# Mutations in a nanobody designed against a STAS/SEC14 domain-containing protein

The target was a STAS/SEC14 domain-containing protein from unclassified Deltaproteobacteria.

Target sequence: MSEIVIDHSCKPIIFAKFTGPPEDQGILKYLDASDVDIARGEPYVLILEAMKLDTLSTTQRKLFASWIETNRLEIQRLCAGQAYVVPSVLQRMVIRSIFMLQPMPVAYKVFSTPKEAWEWCLERLEENNVTFEERIRTCPISA

Starting nanobody, numbered sequentially along the chain: QVQLVESGGGLVQPGRSLRLSCAASGYSKRFFRMAWYRQAPGKQRELVASITIIGLTDYADSVKGRFTISRDNGKNTVYLQMNSLKPEDTAVYYCNVGGRLYWGQGTQVTVSS

All structures and outcomes below are computational predictions and have not been tested experimentally.

## 1. F31I

F31I was predicted to improve binding. Neither Phe31 nor its replacement in CDR1 made steady contact with the target, so any effect was probably indirect. Elsewhere, binder Ile53 gained contact with target Thr70, and binder Leu56 with target Asp24. The variant became the parent, the best design so far and the basis for further mutations.

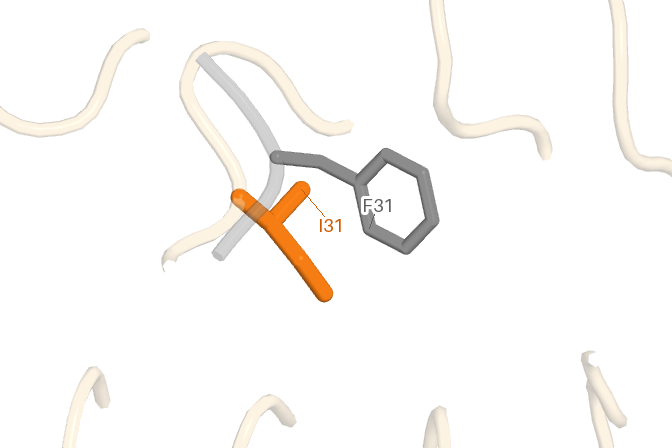
F31I, with the old side chain gray and the new one orange; target residues, blue in the close-ups, are too distant to appear here. Each close-up shows one of several predicted models, with close polar atoms joined by dashes; the text goes by what most predictions agree on, which may be fewer bonds.

## 2. T52V and I53F

Together, T52V and I53F were favorable for predicted binding. In CDR2, Val52 kept threonine's contact with target Leu63, offering it a wholly nonpolar partner. The larger Phe53 extended from target Thr70 to Glu69. Nearby contacts shifted, with binder Phe32 and Ile54 leaving target Leu63, and binder Leu56 exchanging target Asp24 for Thr59. Neither mutation could be credited alone, and both were carried forward.

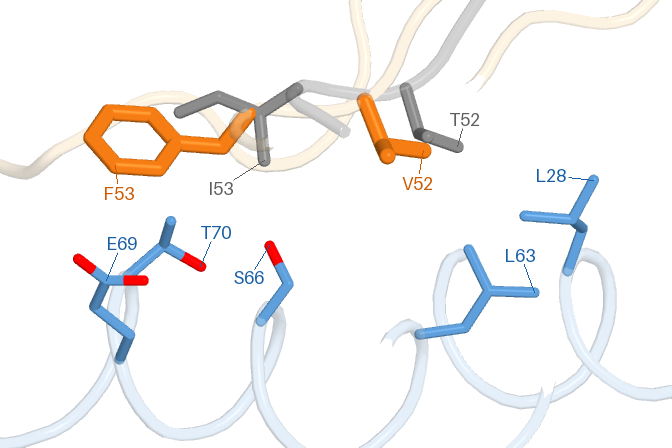
T52V and I53F with target Leu63, Glu69 and Thr70.

## 3. F53M and L101F

With F53M and L101F, the nanobody was predicted to bind far worse. Met53 only grazed target Ser66 and Thr70, whereas phenylalanine had rested against Glu69 and Thr70. In CDR3, Phe101 lay against target Ala39 and Arg40, giving up leucine's hydrophobic contact with Val36. Binder Arg33 also lost contact with target Leu28. The parent was retained.

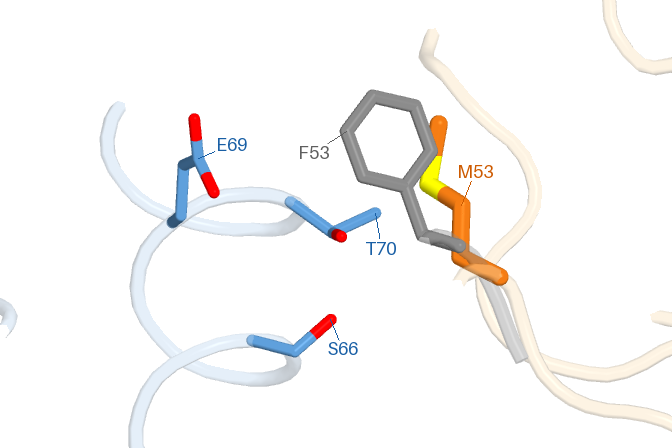
F53M with target Ser66, Glu69 and Thr70.

## 4. D58R and G99Q

D58R and G99Q sharply lowered predicted binding relative to the parent. Binder Asp58 in CDR2 had lightly touched target Leu28, and Gly99 in CDR3 had skimmed target Asp32 and Asp35. The variant could not be placed reliably, so the charge reversal and the bulk added at the glycine both remained possible causes. Neither was kept.

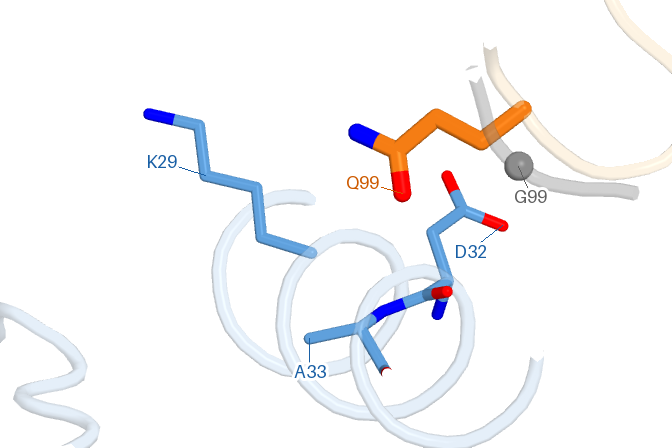
G99Q with target Lys29, Asp32 and Ala33.

## 5. F32Y

For F32Y, the predicted consequence was a large loss of binding. Phe32 in CDR1 had nestled against target Leu31, Ser66 and Trp67, whereas the tyrosine variant had no dependable binding mode. This largely hydrophobic site may have lacked room or a hydrogen-bond partner for the added hydroxyl. Phe32 stayed.

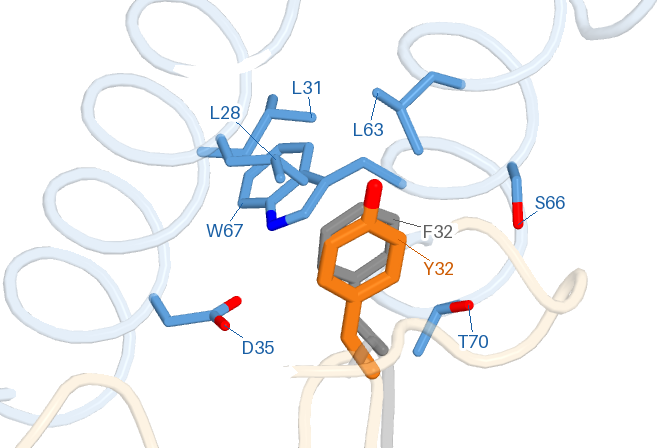
F32Y with target Leu31, Ser66, Trp67 and Thr70.

## 6. F53M

F53M alone was unfavorable for predicted binding and was discarded. Methionine again only brushed target Ser66 and Thr70, suggesting that a flexible chain covered Glu69 and Thr70 less well than a flat ring. The loss was smaller than in variant 3, implying that L101F had added to the penalty there.

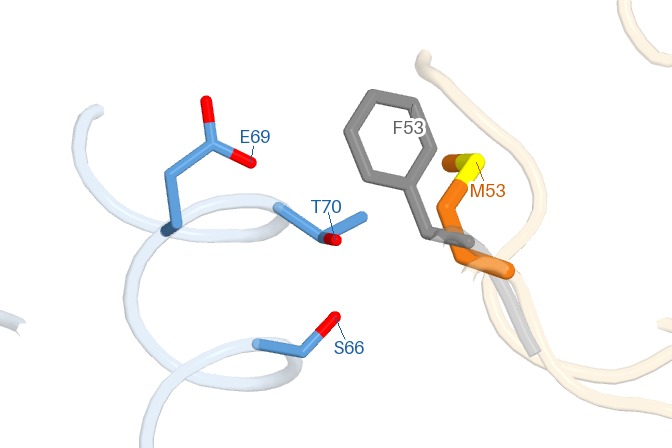
F53M with target Ser66, Glu69 and Thr70.

## 7. R30N and L101I

With R30N and L101I, the nanobody ended up binding far worse in the prediction. In CDR1, the shorter, neutral Asn30 still met target Thr70 but lost arginine's salt bridge to Glu69. Ile101 kept target Val36 and added Ala39. The missing charge pair was a plausible cause, although the mutations were not separated. Both were dropped.

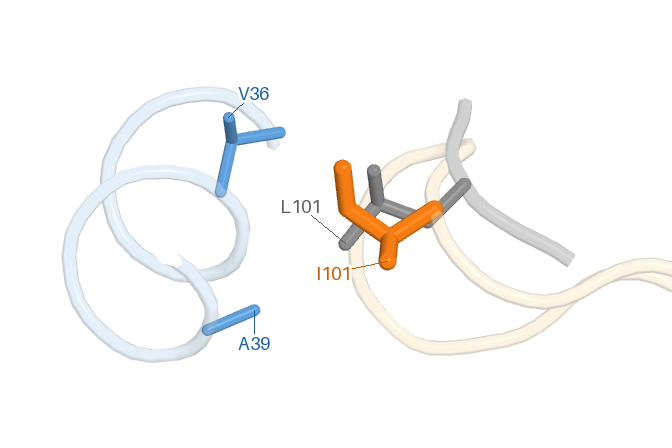
L101I with target Val36 and Ala39.

## 8. G99P

Under G99P, predicted binding deteriorated greatly versus the parent. Proline pressed against target Asp32, which glycine had only skimmed, and binder Leu101 gained contact with target Asp35. These additions did not explain the loss; proline's ring may have restricted a CDR3 backbone conformation open to glycine. Gly99 was retained.

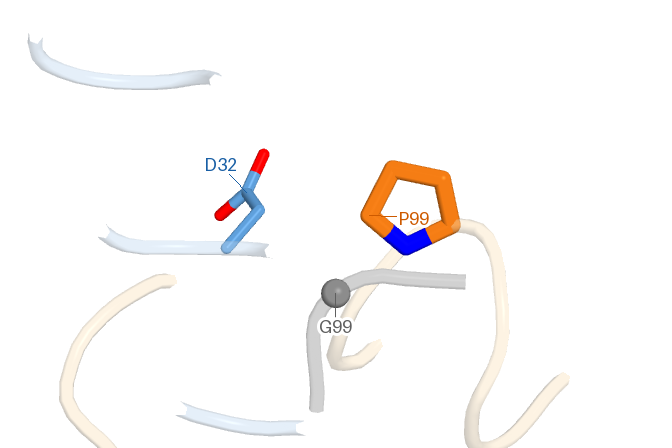
G99P with target Asp32.

## 9. G98P

The modelled effect of G98P was a steep decline in binding. Gly98 in CDR3 had lain just within reach of target Asp35 and Val36, while Pro98 grazed Asp32 instead. Binder Phe32 and Arg100 picked up target Leu28 and Ala39, respectively, suggesting that the nanobody had shifted to accommodate a stiffer loop. The mutation was not adopted.

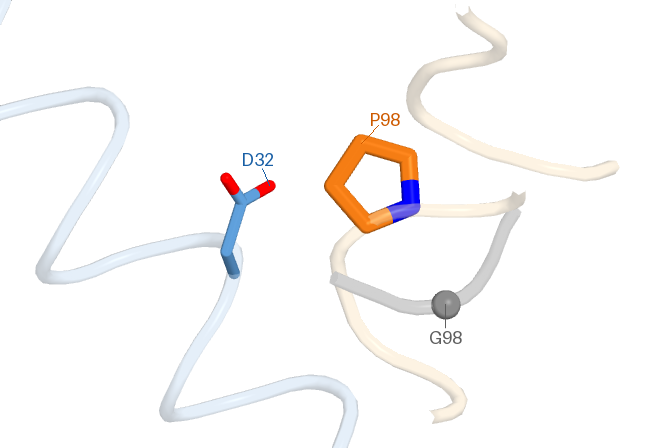
G98P with target Asp32, the parent superimposed on the new pose.

## 10. G98H

G98H was strongly unfavorable for predicted binding and was set aside. Glycine's slight contact with target Asp35 and Val36 gave way to an uncertain placement of the nanobody. Taken with G98P, this suggested that the position needed glycine's small size or backbone freedom.

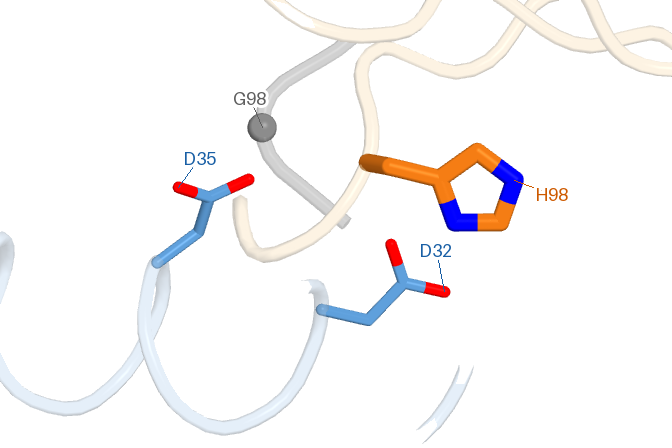
G98H with target Asp32 and Asp35.

## 11. K29R

As for K29R, the nanobody was expected to bind far worse. Lys29 in CDR1 had formed a salt bridge with target Asp35, hydrogen-bonded to Asn71 and lain along Glu74. Arg29 paired with Glu74 but lost Asp35 and Asn71, and binder Phe53 came away from target Glu69 and Thr70. The broader guanidinium group apparently fitted poorly despite its identical charge, and Lys29 stayed.

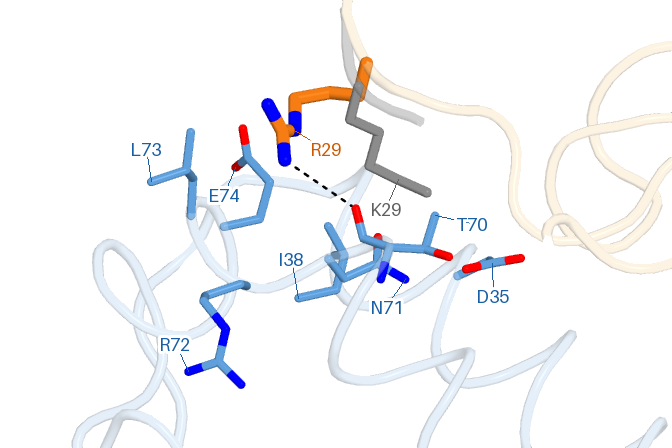
K29R with target Asp35, Asn71 and Glu74.

## 12. I54A

I54A raised predicted binding over the parent. Ile54 in CDR2 had leaned on target Lys62 and Ser66, whereas Ala54 made a backbone hydrogen bond to Ser66. Binder Leu56 took up the contact with target Lys62, and binder Phe32 gained target Thr70. Removing the branched side chain probably let the loop settle closer to the helix. This variant became the parent.

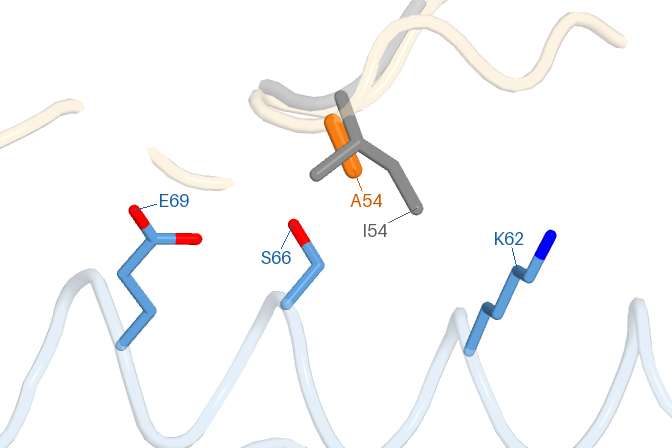
I54A with target Lys62, Ser66 and Glu69.

## 13. D58S

Predicted binding held about steady with D58S. In the current parent, binder Asp58 hydrogen-bonded to target Gln25 and contacted Leu28. Serine kept the hydrogen bond but not the Leu28 contact, suggesting that a small polar group sufficed without a negative charge. The parent was unchanged.

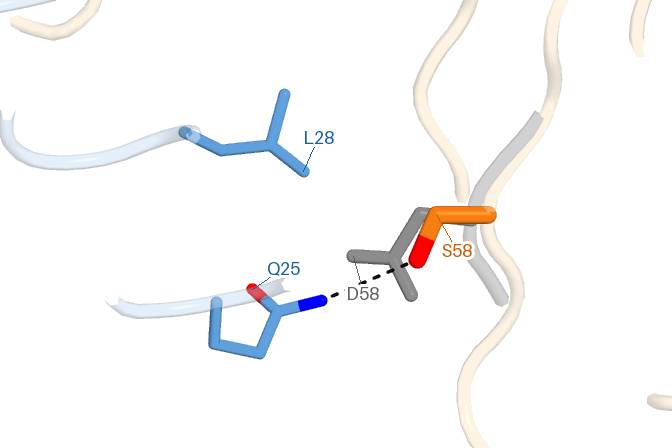
D58S with target Gln25 and Leu28.

## 14. K29R and F53I

The combination of K29R and F53I was unfavorable for predicted binding. Arg29 touched target Glu74 but again lost Asp35 and Asn71, while Ile53 made only marginal contact with target Ser66 and Thr70. Hydrogen bonds from binder Ala54 to target Ser66 and binder Asp58 to target Gln25 also disappeared. Either mutation could have contributed, and neither was kept.

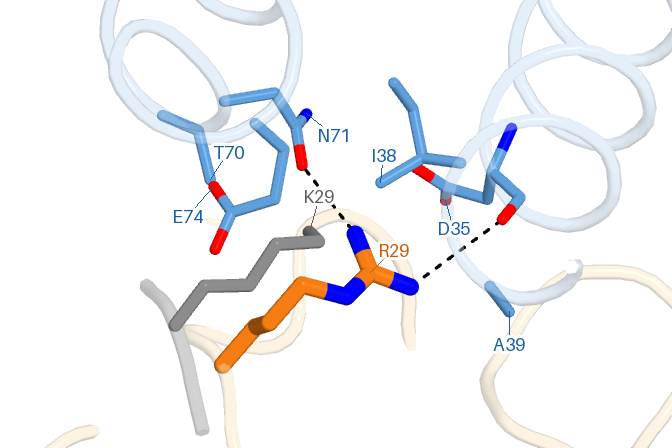
K29R with target Asp35, Asn71 and Glu74.

## 15. F32Y and L101A

Carrying F32Y and L101A, the nanobody was predicted to bind far worse and had no well-defined position on the target. Binder Phe32 had contacted target Leu31, Ser66, Trp67 and Thr70, and binder Leu101 had covered target Val36. Because F32Y alone had been similarly damaging in an earlier parent, the effect of shortening Leu101 could not be judged. The variant was discarded.

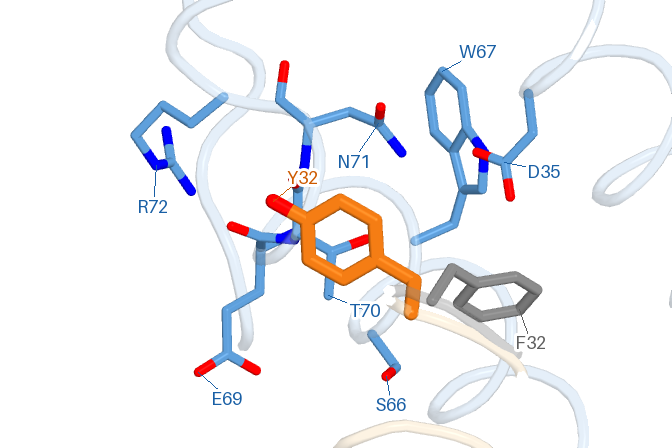
F32Y with target Ser66, Trp67 and Thr70, the variant superimposed on the parent's pose.

## 16. F32T

With F32T, computed binding fell far below that of the parent, and no reliable arrangement of the complex emerged. Small, polar threonine presumably could not fill the space that the ring had occupied among target Leu31, Ser66, Trp67 and Thr70. Phe32 was retained.

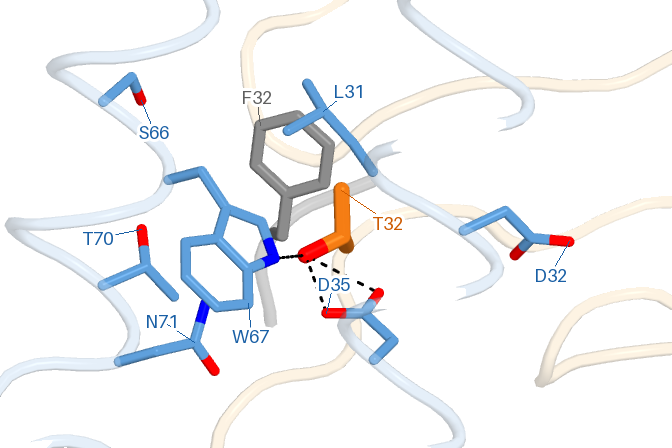
F32T with target Leu31, Ser66, Trp67 and Thr70.

## 17. S50L

The predicted result of S50L was much weaker binding. Ser50 in CDR2 had lightly touched target Leu28, whereas the variant adopted a different pose in which Leu50 grazed target Val36 and Ala39. The larger side chain may not have fitted the original interface, and it was not kept.

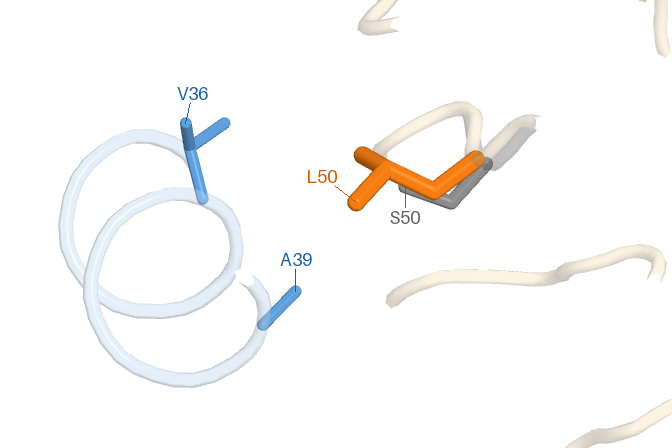
S50L with target Val36 and Ala39, the parent superimposed on the new pose.

## 18. F32L

F32L was highly unfavorable for predicted binding and left the nanobody's placement unresolved. Leucine preserved hydrophobicity but lacked the flat ring that had met target Leu31, Ser66, Trp67 and Thr70. Together with the tyrosine and threonine results, this suggested a site selective for both shape and nonpolar character. The parent stood.

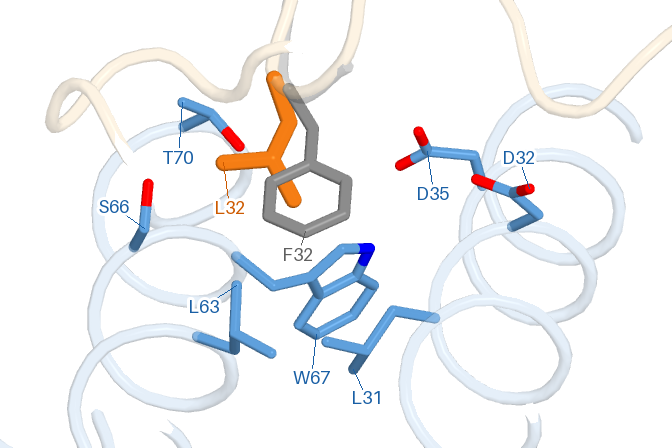
F32L with target Leu31, Ser66, Trp67 and Thr70, the variant superimposed on the parent's pose.

## The best design and what the predictions favored

The best design was variant 12, which carried F31I, T52V, I53F and I54A. It was predicted to bind far better than the starting nanobody, with a confidently modelled interface.

Final sequence: QVQLVESGGGLVQPGRSLRLSCAASGYSKRIFRMAWYRQAPGKQRELVASIVFAGLTDYADSVKGRFTISRDNGKNTVYLQMNSLKPEDTAVYYCNVGGRLYWGQGTQVTVSS

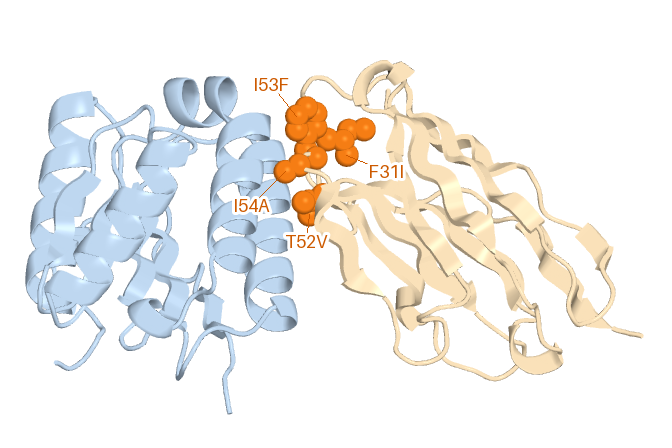
The final complex, with the target pale blue, the nanobody pale orange and side chains that differ from the start as orange spheres.

On this helical surface, the predictions favored a phenylalanine at binder position 32, set against target Leu31, Ser66, Trp67 and Thr70. Positive CDR1 side chains paired with the surrounding target carboxylates: Lys29 with Asp35, Arg30 with Glu69 and Arg33 with Asp32. Lysine was preferred to arginine at position 29, while Arg33 was never varied.

In CDR2, the favored design had nonpolar Val52 and Leu56 against target Leu63, an aromatic ring at 53 over target Glu69 and Thr70, and a small residue at 54 whose backbone could reach target Ser66. Either aspartate or serine at 58 served target Gln25. In CDR3, Leu101 covered target Val36, although it was never changed alone.

The predictions argued against replacing Phe32, adding bulk at Ser50, or putting larger or more rigid residues in place of Gly98 and Gly99, even though those glycines made little contact with the target.